# Designing a nanobody against LptC

The target is the LPS export ABC transporter periplasmic protein LptC from Bacteroidota, possibly a single domain of it.

Target sequence: MFSLASDFGSLSIKRPEKEITPYEGPILRAENIETSYSDSAKIVVKLLAPLRFDYASGNLEFPEGLEIQFFDKKEQLETKLTADKGYYNKEQNLYTASGNVLVENIQQKRVLRTEILHWKPIERLVFTKEKVHITTPKDELFGIGLEALQDLSRYKIIQPTGVLAVD

Starting nanobody, numbered sequentially along the chain: QVQLQESGGGLVQAGGSLRLSCAASGSIDSDSQMGWYRQAPGKQRELVAHSGGFISETYADSVKGRFTISRDNAKNTVYLQMNSLKPEDTAVYYCNAIDLEDSTIVAEYWGQGTQVTVSS

Predicted starting complex, target first:
Amino acid sequence: MFSLASDFGSLSIKRPEKEITPYEGPILRAENIETSYSDSAKIVVKLLAPLRFDYASGNLEFPEGLEIQFFDKKEQLETKLTADKGYYNKEQNLYTASGNVLVENIQQKRVLRTEILHWKPIERLVFTKEKVHITTPKDELFGIGLEALQDLSRYKIIQPTGVLAVD
Amino acid sequence: QVQLQESGGGLVQAGGSLRLSCAASGSIDSDSQMGWYRQAPGKQRELVAHSGGFISETYADSVKGRFTISRDNAKNTVYLQMNSLKPEDTAVYYCNAIDLEDSTIVAEYWGQGTQVTVSS
């Protein structure tokens, strides 16, 4: 004796399909955000931004800038990424930083400058097809395209275009 | 348009080995990223192993030391060697490829999946 409260055919009163205009703007606005990501109770990443828009898709936008701080196993600041804007694609678990992107590894004194940089947090990988400028204590390296670990401990410039030795 | 085809799944006893293959068809850049993900019933899809185009390999903690990702770029194929298999490795394994089409668009492709079943 299993039965739904409504009989299938006779209770299927077709209501007019509501005309739904999809709202495609943000569903939440957050100011002066600081988001901490922890692994095994240790902070490994902090994300700071003056403004974050949240979308129904789970995507995020950072229209007024983005700072990402990467911490080593001793919870000390190891690498910092800054940019004029940021975007998070939830489906791909992928951040994109754009505008005056700067990545600084503090101890190794390696600095990456570019205009667009993609970041996959789980893989700890950053990459771009834009022009890149890497400064090290010995050299300035120039090229088009980059694949790197997020702390810049290993990297490959896809199309190197120049090297300048530091005096 | 890229299509990914996995092969090599099957049934194996605990402690055994399997090798998964994923062939990419179509045009894919040499700096593409490829990887393996898995989904057990009732669980979220999770990373297993990821290969960057050039410099990195990343493994989930649960498979480090047992699984090895490798690539044959001439064949546009990525492999997953799975050793010392455990029942908790039972899942559908999916191949993934990421290709950067321009400065702002990251194209992502998924295979259909191949079942791996590890019996105790």

Every structure and every verdict on binding here comes from prediction, and none has been measured.

## The CDR contacts around E147 and F127

Round 1 makes the changes F54L/L100E. The binder's F54, in CDR2, lies against the target's E147, K156 and I158 and forms a backbone hydrogen bond with E147. Its L100, in CDR3, rests on the target's H118, F127, T128 and K129, with a backbone bond to K129.

Predicted affinity is far lower, and the starting design stays. The variant cannot be placed reliably on the target, so its contacts are unknown. Leucine may cover the surface less well than a flat ring, but the two changes cannot be separated here.

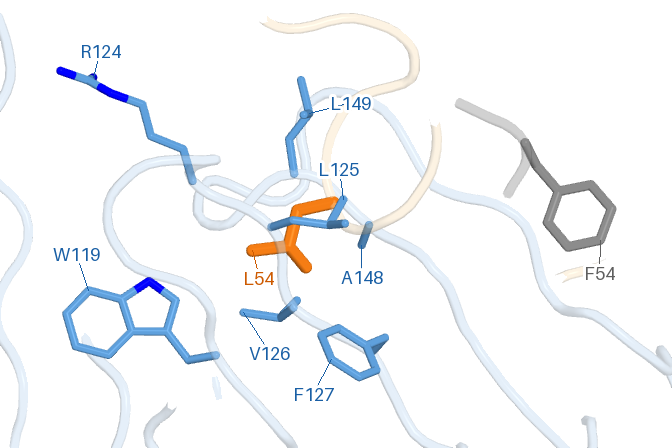
F54L laid onto the earlier pose, with the old side chain in gray, the new one in orange, and target residues including L125, F127, A148 and L149 in blue. These views use one predicted model apiece and draw its polar contacts as dashes; only those that persist from model to model count as bonds in the text.

Round 2 tries Q33M/L100Q. Q33, in CDR1, touches the target's L125 and F127, while L100 sits on the patch formed by H118 and F127 to K129.

This pair has higher predicted affinity and becomes the best design so far. M33 meets the same two hydrophobic residues, which plausibly suit methionine better than a polar amide. Q100 gives up the H118 contact but keeps the others, including the backbone bond. Either change could supply the gain.

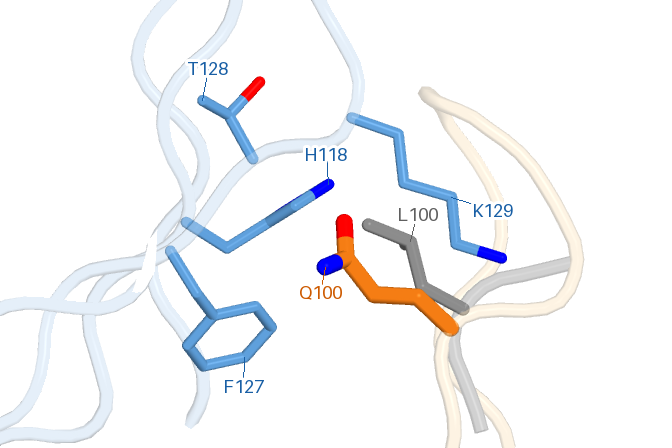
L100Q beside the target's H118, F127, T128 and K129.

Round 3 introduces F54Y/V106A. F54 covers the target's E147, K156 and I158. V106, in CDR3, nestles against the target's L94, H118 and F127 and makes a backbone bond to Q92.

The result is much lower predicted affinity, so both changes are dropped. Y54 retains the contacts of phenylalanine, whereas A106 keeps only its backbone bond. Elsewhere, the binder's Q100 gains a hydrogen bond to H118, and its T58 loses one to the backbone of the target's E123. The likeliest cost is that alanine is too short to reach the largely hydrophobic patch that valine covers.

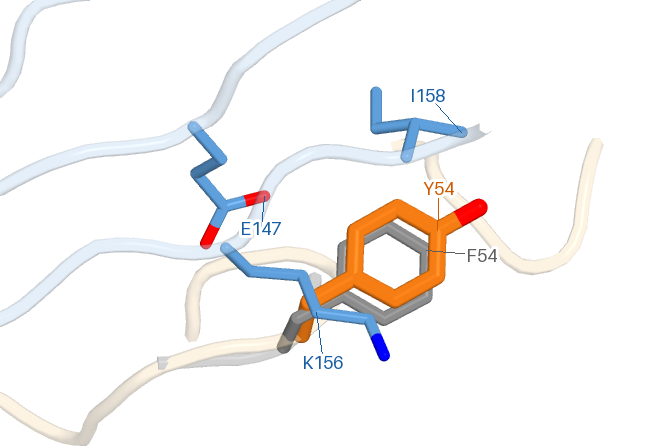
F54Y with the target's E147, K156 and I158.

## The rim and the loop backbones

Round 4 combines D29Y/D31E/D102E. The binder's D29, in CDR1, and D102, in CDR3, only graze the target's K129, and D31 has no lasting contact.

Predicted affinity is sharply lower, with no dependable model of the complex, and the changes are discarded. The sparse original contacts do not explain this. All three replacements are larger, and they may crowd the rim or disturb the loops.

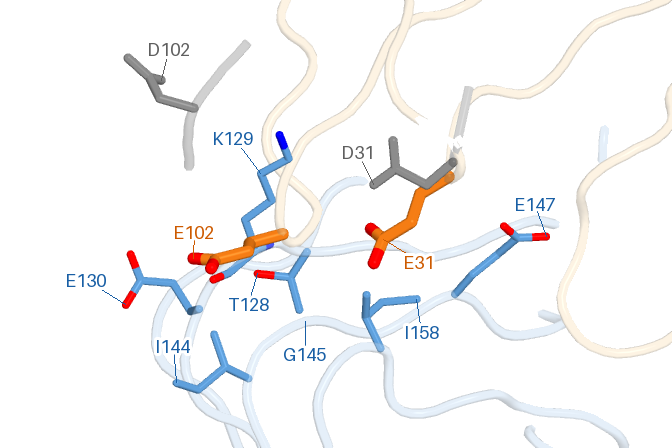
D31E and D102E on the earlier pose, with target residues including T128, K129, E130 and E147.

In round 5 the changes are G52N/D102W/E108T. G52, in CDR2, brushes the target's L125 and E147, and D102 brushes K129. E108, in CDR3, leans on the target's Q92 and forms a salt bridge with K120.

This variant is set aside, as its predicted affinity is far lower and its position on the target is uncertain. Threonine cannot supply the negative charge that pairs with K120, and the added bulk at 52 and 102 may be hard to accommodate. No single cause can be picked out.

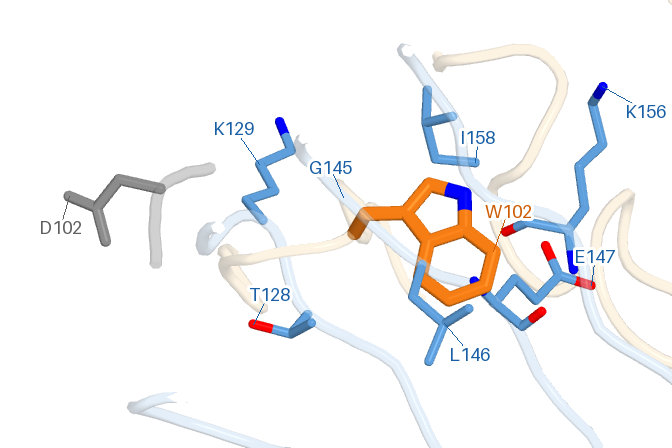
D102W on the earlier pose, with target residues including T128, K129, E147 and K156.

Round 6 tests G53N/S103H. G53, in CDR2, makes a backbone hydrogen bond to the target's E147. S103, in CDR3, makes one to the target's H118, and it also touches and hydrogen-bonds to E130.

Much lower predicted affinity rules the pair out, and no convincing binding mode emerges. Both original residues are small and lie close enough to bond through the backbone, so asparagine or a histidine ring may need more room than is available.

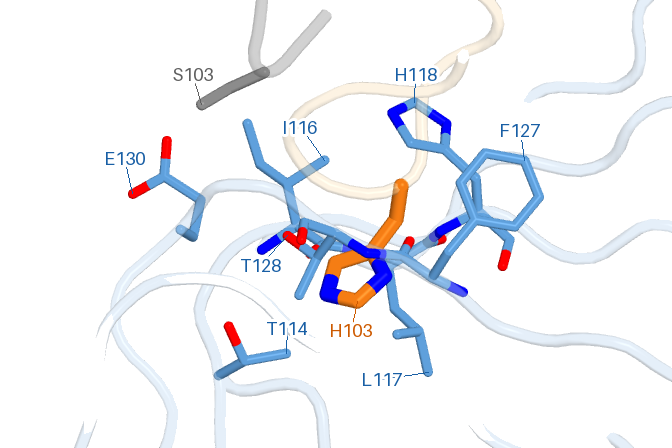
S103H on the earlier pose, with target residues including I116, H118 and E130.

Round 7 applies I55E/T58E/E108R. I55, in CDR2, sits among the target's L125, E147, A148, L149, Y155 and K156, with backbone bonds to E147 and R154. T58 bonds to the backbone of the target's E123, and E108 pairs with K120.

Predicted affinity is far lower, and the round 2 design remains the best so far. There is no trustworthy complex to inspect, but each change raises a chemical concern. E55 would bring charge into a mostly hydrophobic site, E58 would approach the acidic E123, and R108 would face the positive K120.

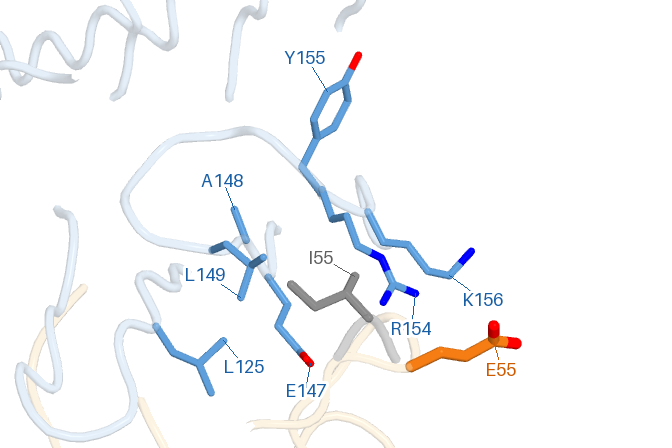
I55E on the earlier pose, with target residues including L125, E147, L149 and Y155.

## Position 54 and the loop from K129 to E130

Round 8 pairs F54Y/Q100E. F54 rests on the target's E147, K156 and I158, and Q100 on F127, T128 and K129.

Predicted affinity is essentially unchanged, so the pair is not adopted. Y54 preserves the ring's contacts, while E100 adds hydrogen bonds to the target's H118 and the backbone of K129. The binder's M33 reaches E147 and its S56 touches and bonds to R154, but I55 loses its R154 bond and its K156 contact. These gains and losses may cancel. Since both substitutions are tolerated here, F54L becomes the stronger suspect in round 1, and V106A in round 3.

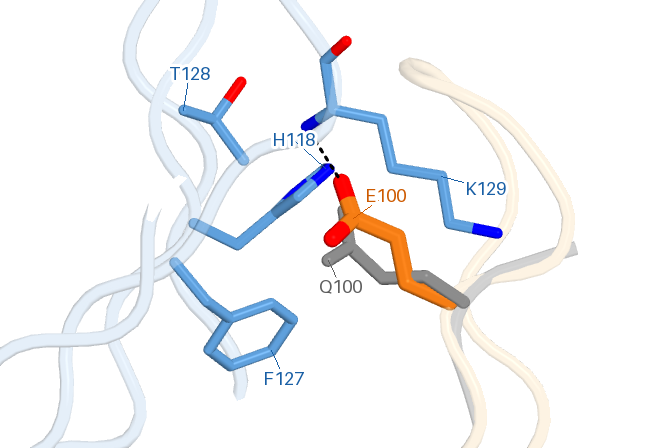
Q100E with the target's H118, F127, T128 and K129.

Round 9 turns to G53A/F54Y. Both binder residues make backbone bonds to the target's E147, and the ring also lies against E147, K156 and I158.

Here predicted affinity is higher, and both changes enter the best design so far. The contacts stay the same and so offer no explanation. Alanine may stiffen CDR2 while adding only a methyl group, and tyrosine's hydroxyl may suit the charged surroundings, but neither is tested alone.

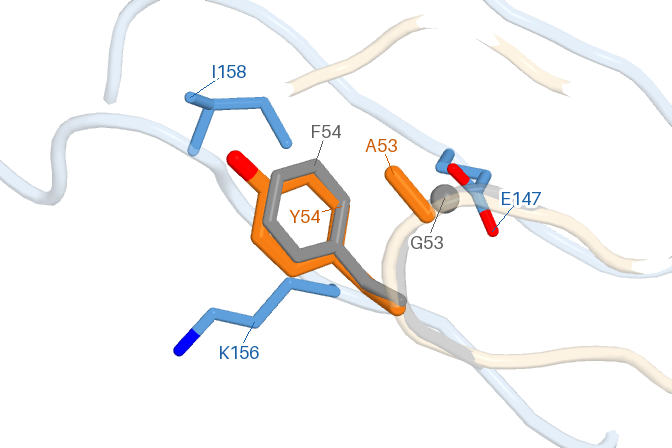
G53A and F54Y beside the target's E147, K156 and I158.

Round 10 makes Y54L/S103E. Y54 spans the target's E147, K156 and I158, and S103 hydrogen-bonds to H118 and E130.

The pair gives far lower predicted affinity and is not kept. L54 still touches K156 and I158 but loses both its contact and its backbone bond with E147. The binder's I55 loses its E147 bond too, and T58 its bond to E123, although M33 gains contact with E147. E103 keeps the H118 bond but sets a negative charge beside E130. A loosened CDR2 and charge repulsion could both contribute.

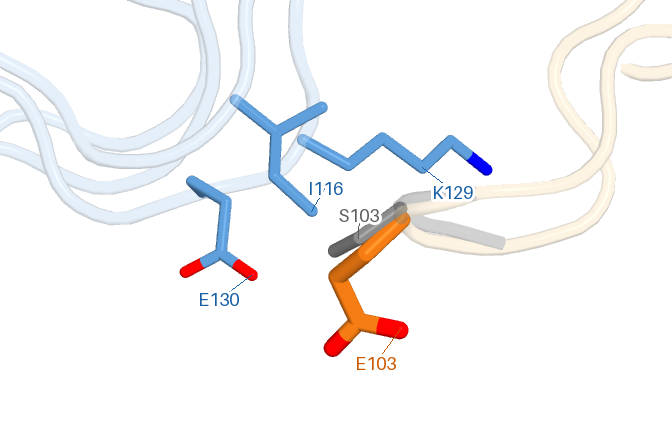
S103E with the target's I116, K129 and E130.

Round 11 removes two acidic side chains with D29S/E101L. In the best design so far, D29 forms a salt bridge with the target's K129, which E101, in CDR3, only just reaches.

Predicted affinity is higher, and both changes are carried forward. Neither new residue stays in contact with the target, and the binder's Q100 loses its backbone bond to K129, so the contacts do not account for the gain. The salt bridge is evidently dispensable in this setting. Less negative charge near the target's E130 and E147 might help.

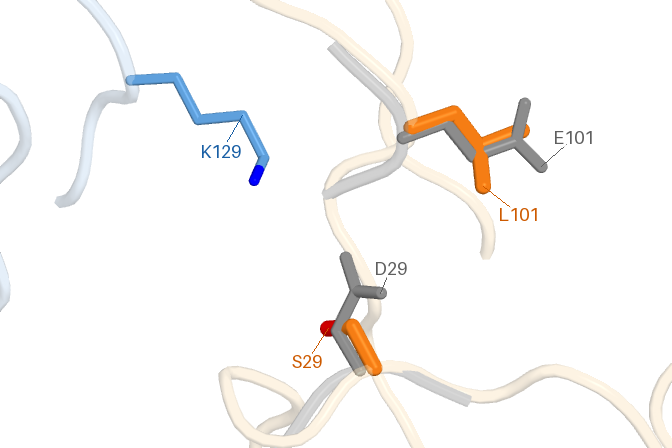
D29S and E101L near the target's K129.

## The loop flanks and the sites beside E147 and H118

Round 12 brings in I28L/E57P/I98V. Neither I28, in CDR1, nor E57, in CDR2, holds a contact with the target. I98, in CDR3, touches the target's K120.

With higher predicted affinity, this becomes the best design so far. V98 still meets K120, L28 and P57 make no lasting contact, and the binder's framework residue L47 now touches the target's E123. The benefit may be indirect, with proline restricting CDR2 for example, though the three changes are not separated.

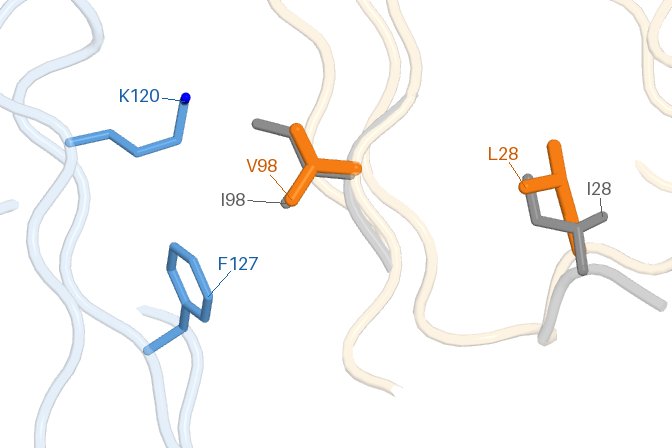
I98V and I28L with the target's K120 and F127.

Round 13 tries Y54F/S103G. Y54 lies across the target's E147, K156 and I158, while S103 bonds to H118 and E130.

Both are rejected, because predicted affinity is much lower. F54 keeps the contacts of tyrosine, but G103 loses both hydrogen bonds and only skims the target's I116, H118 and E130. The binder's I55 also slips away from L149. Serine's removal is the likelier cause, since glycine has no hydroxyl to offer E130 and makes the loop more flexible.

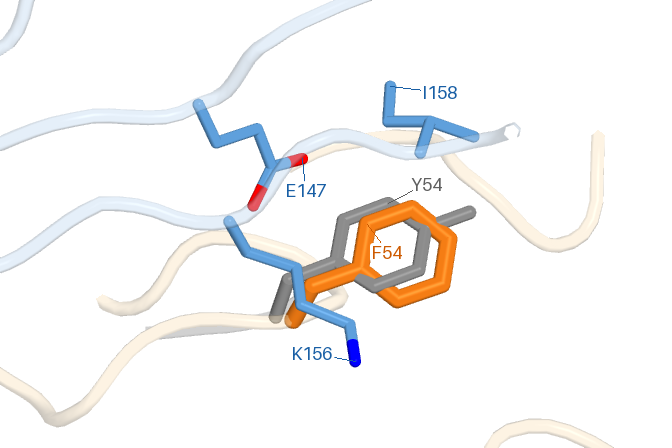
Y54F with the target's E147, K156 and I158.

Round 14 introduces I55E/T104Q. I55 now contacts the target's L125, E147, A148, L149 and Y155, with a backbone bond to E147. T104, in CDR3, lightly touches the target's I116 and H118.

Predicted affinity is far lower, leaving the round 12 design in place. E55 gains a salt bridge with the target's R154 but loses L149 and Y155. Q104 settles against I116, and the binder's L47 loses E123. The new salt bridge probably cannot repay the lost hydrophobic packing and the cost of placing a charge next to E147, a reading that also fits round 7.

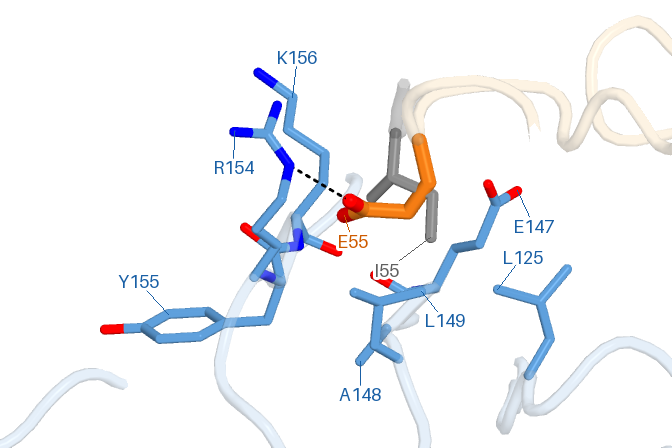
I55E among target residues including L125, E147, L149, R154 and Y155.

Round 15 tests G52L/Y54F. G52 makes only a glancing contact with the target's E147, and Y54 covers E147, K156 and I158.

The variant has lower predicted affinity and is not retained. L52 gains contact with the target's L125, and F54 keeps the ring's contacts, so no lost interaction explains the decline. Replacing glycine may strain CDR2, or the tyrosine hydroxyl may matter.

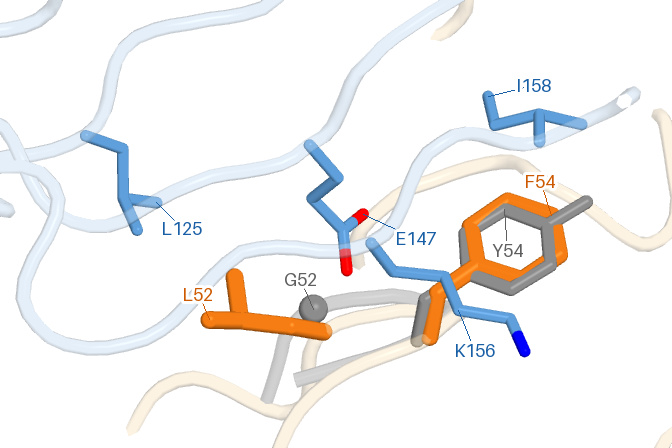
G52L and Y54F with the target's L125, E147, K156 and I158.

## What this target wants

The best design overall comes from round 12 and carries I28L/D29S/Q33M/G53A/F54Y/E57P/I98V/L100Q/E101L. Its predicted affinity is far higher than that of the starting nanobody, and its interface is modelled with confidence.

Final sequence: QVQLQESGGGLVQAGGSLRLSCAASGSLSSDSMMGWYRQAPGKQRELVAHSGAYISPTYADSVKGRFTISRDNAKNTVYLQMNSLKPEDTAVYYCNAVDQLDSTIVAEYWGQGTQVTVSS

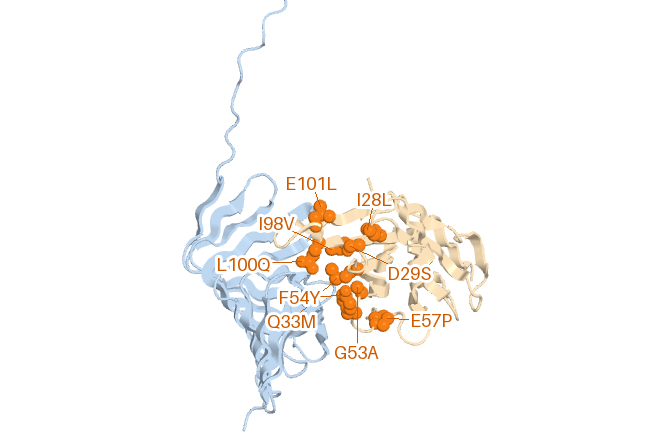
The whole final complex, with the target in pale blue, the binder in pale orange, and side chains that differ from the start as orange spheres.

The predictions favor a CDR2 whose residues 53 to 55 hold the target's E147 through backbone hydrogen bonds. This goes with glycine at 52, a small residue at 53, and an aromatic ring at 54 across K156 and I158, with alanine and tyrosine the preferred pair. Position 55 calls for a hydrophobic side chain against the target's L125, A148, L149 and Y155. Nearby, the binder's S56 bonds to R154 and its M33 covers F127, while Y37, L47 and H50 gather around the target's E123.

In CDR3, the predictions favor serine at 103 to bond with the target's H118 and E130, valine at 106 to cover L94, H118 and F127, and glutamate at 108 to pair with K120. Position 100 is more permissive, accommodating leucine, glutamine or glutamate beside the target's F127 to K129.

The changes to avoid, judged from combinations rather than single substitutions, are leucine at 54, negative charge at 55, a shorter side chain at 106, added bulk at 52 or 102, and the loss of S103 or E108. Extra contacts or a new salt bridge do not ensure higher predicted affinity. The favored designs preserve the central packing and backbone bonds to E147 and H118 while adjusting the residues around them.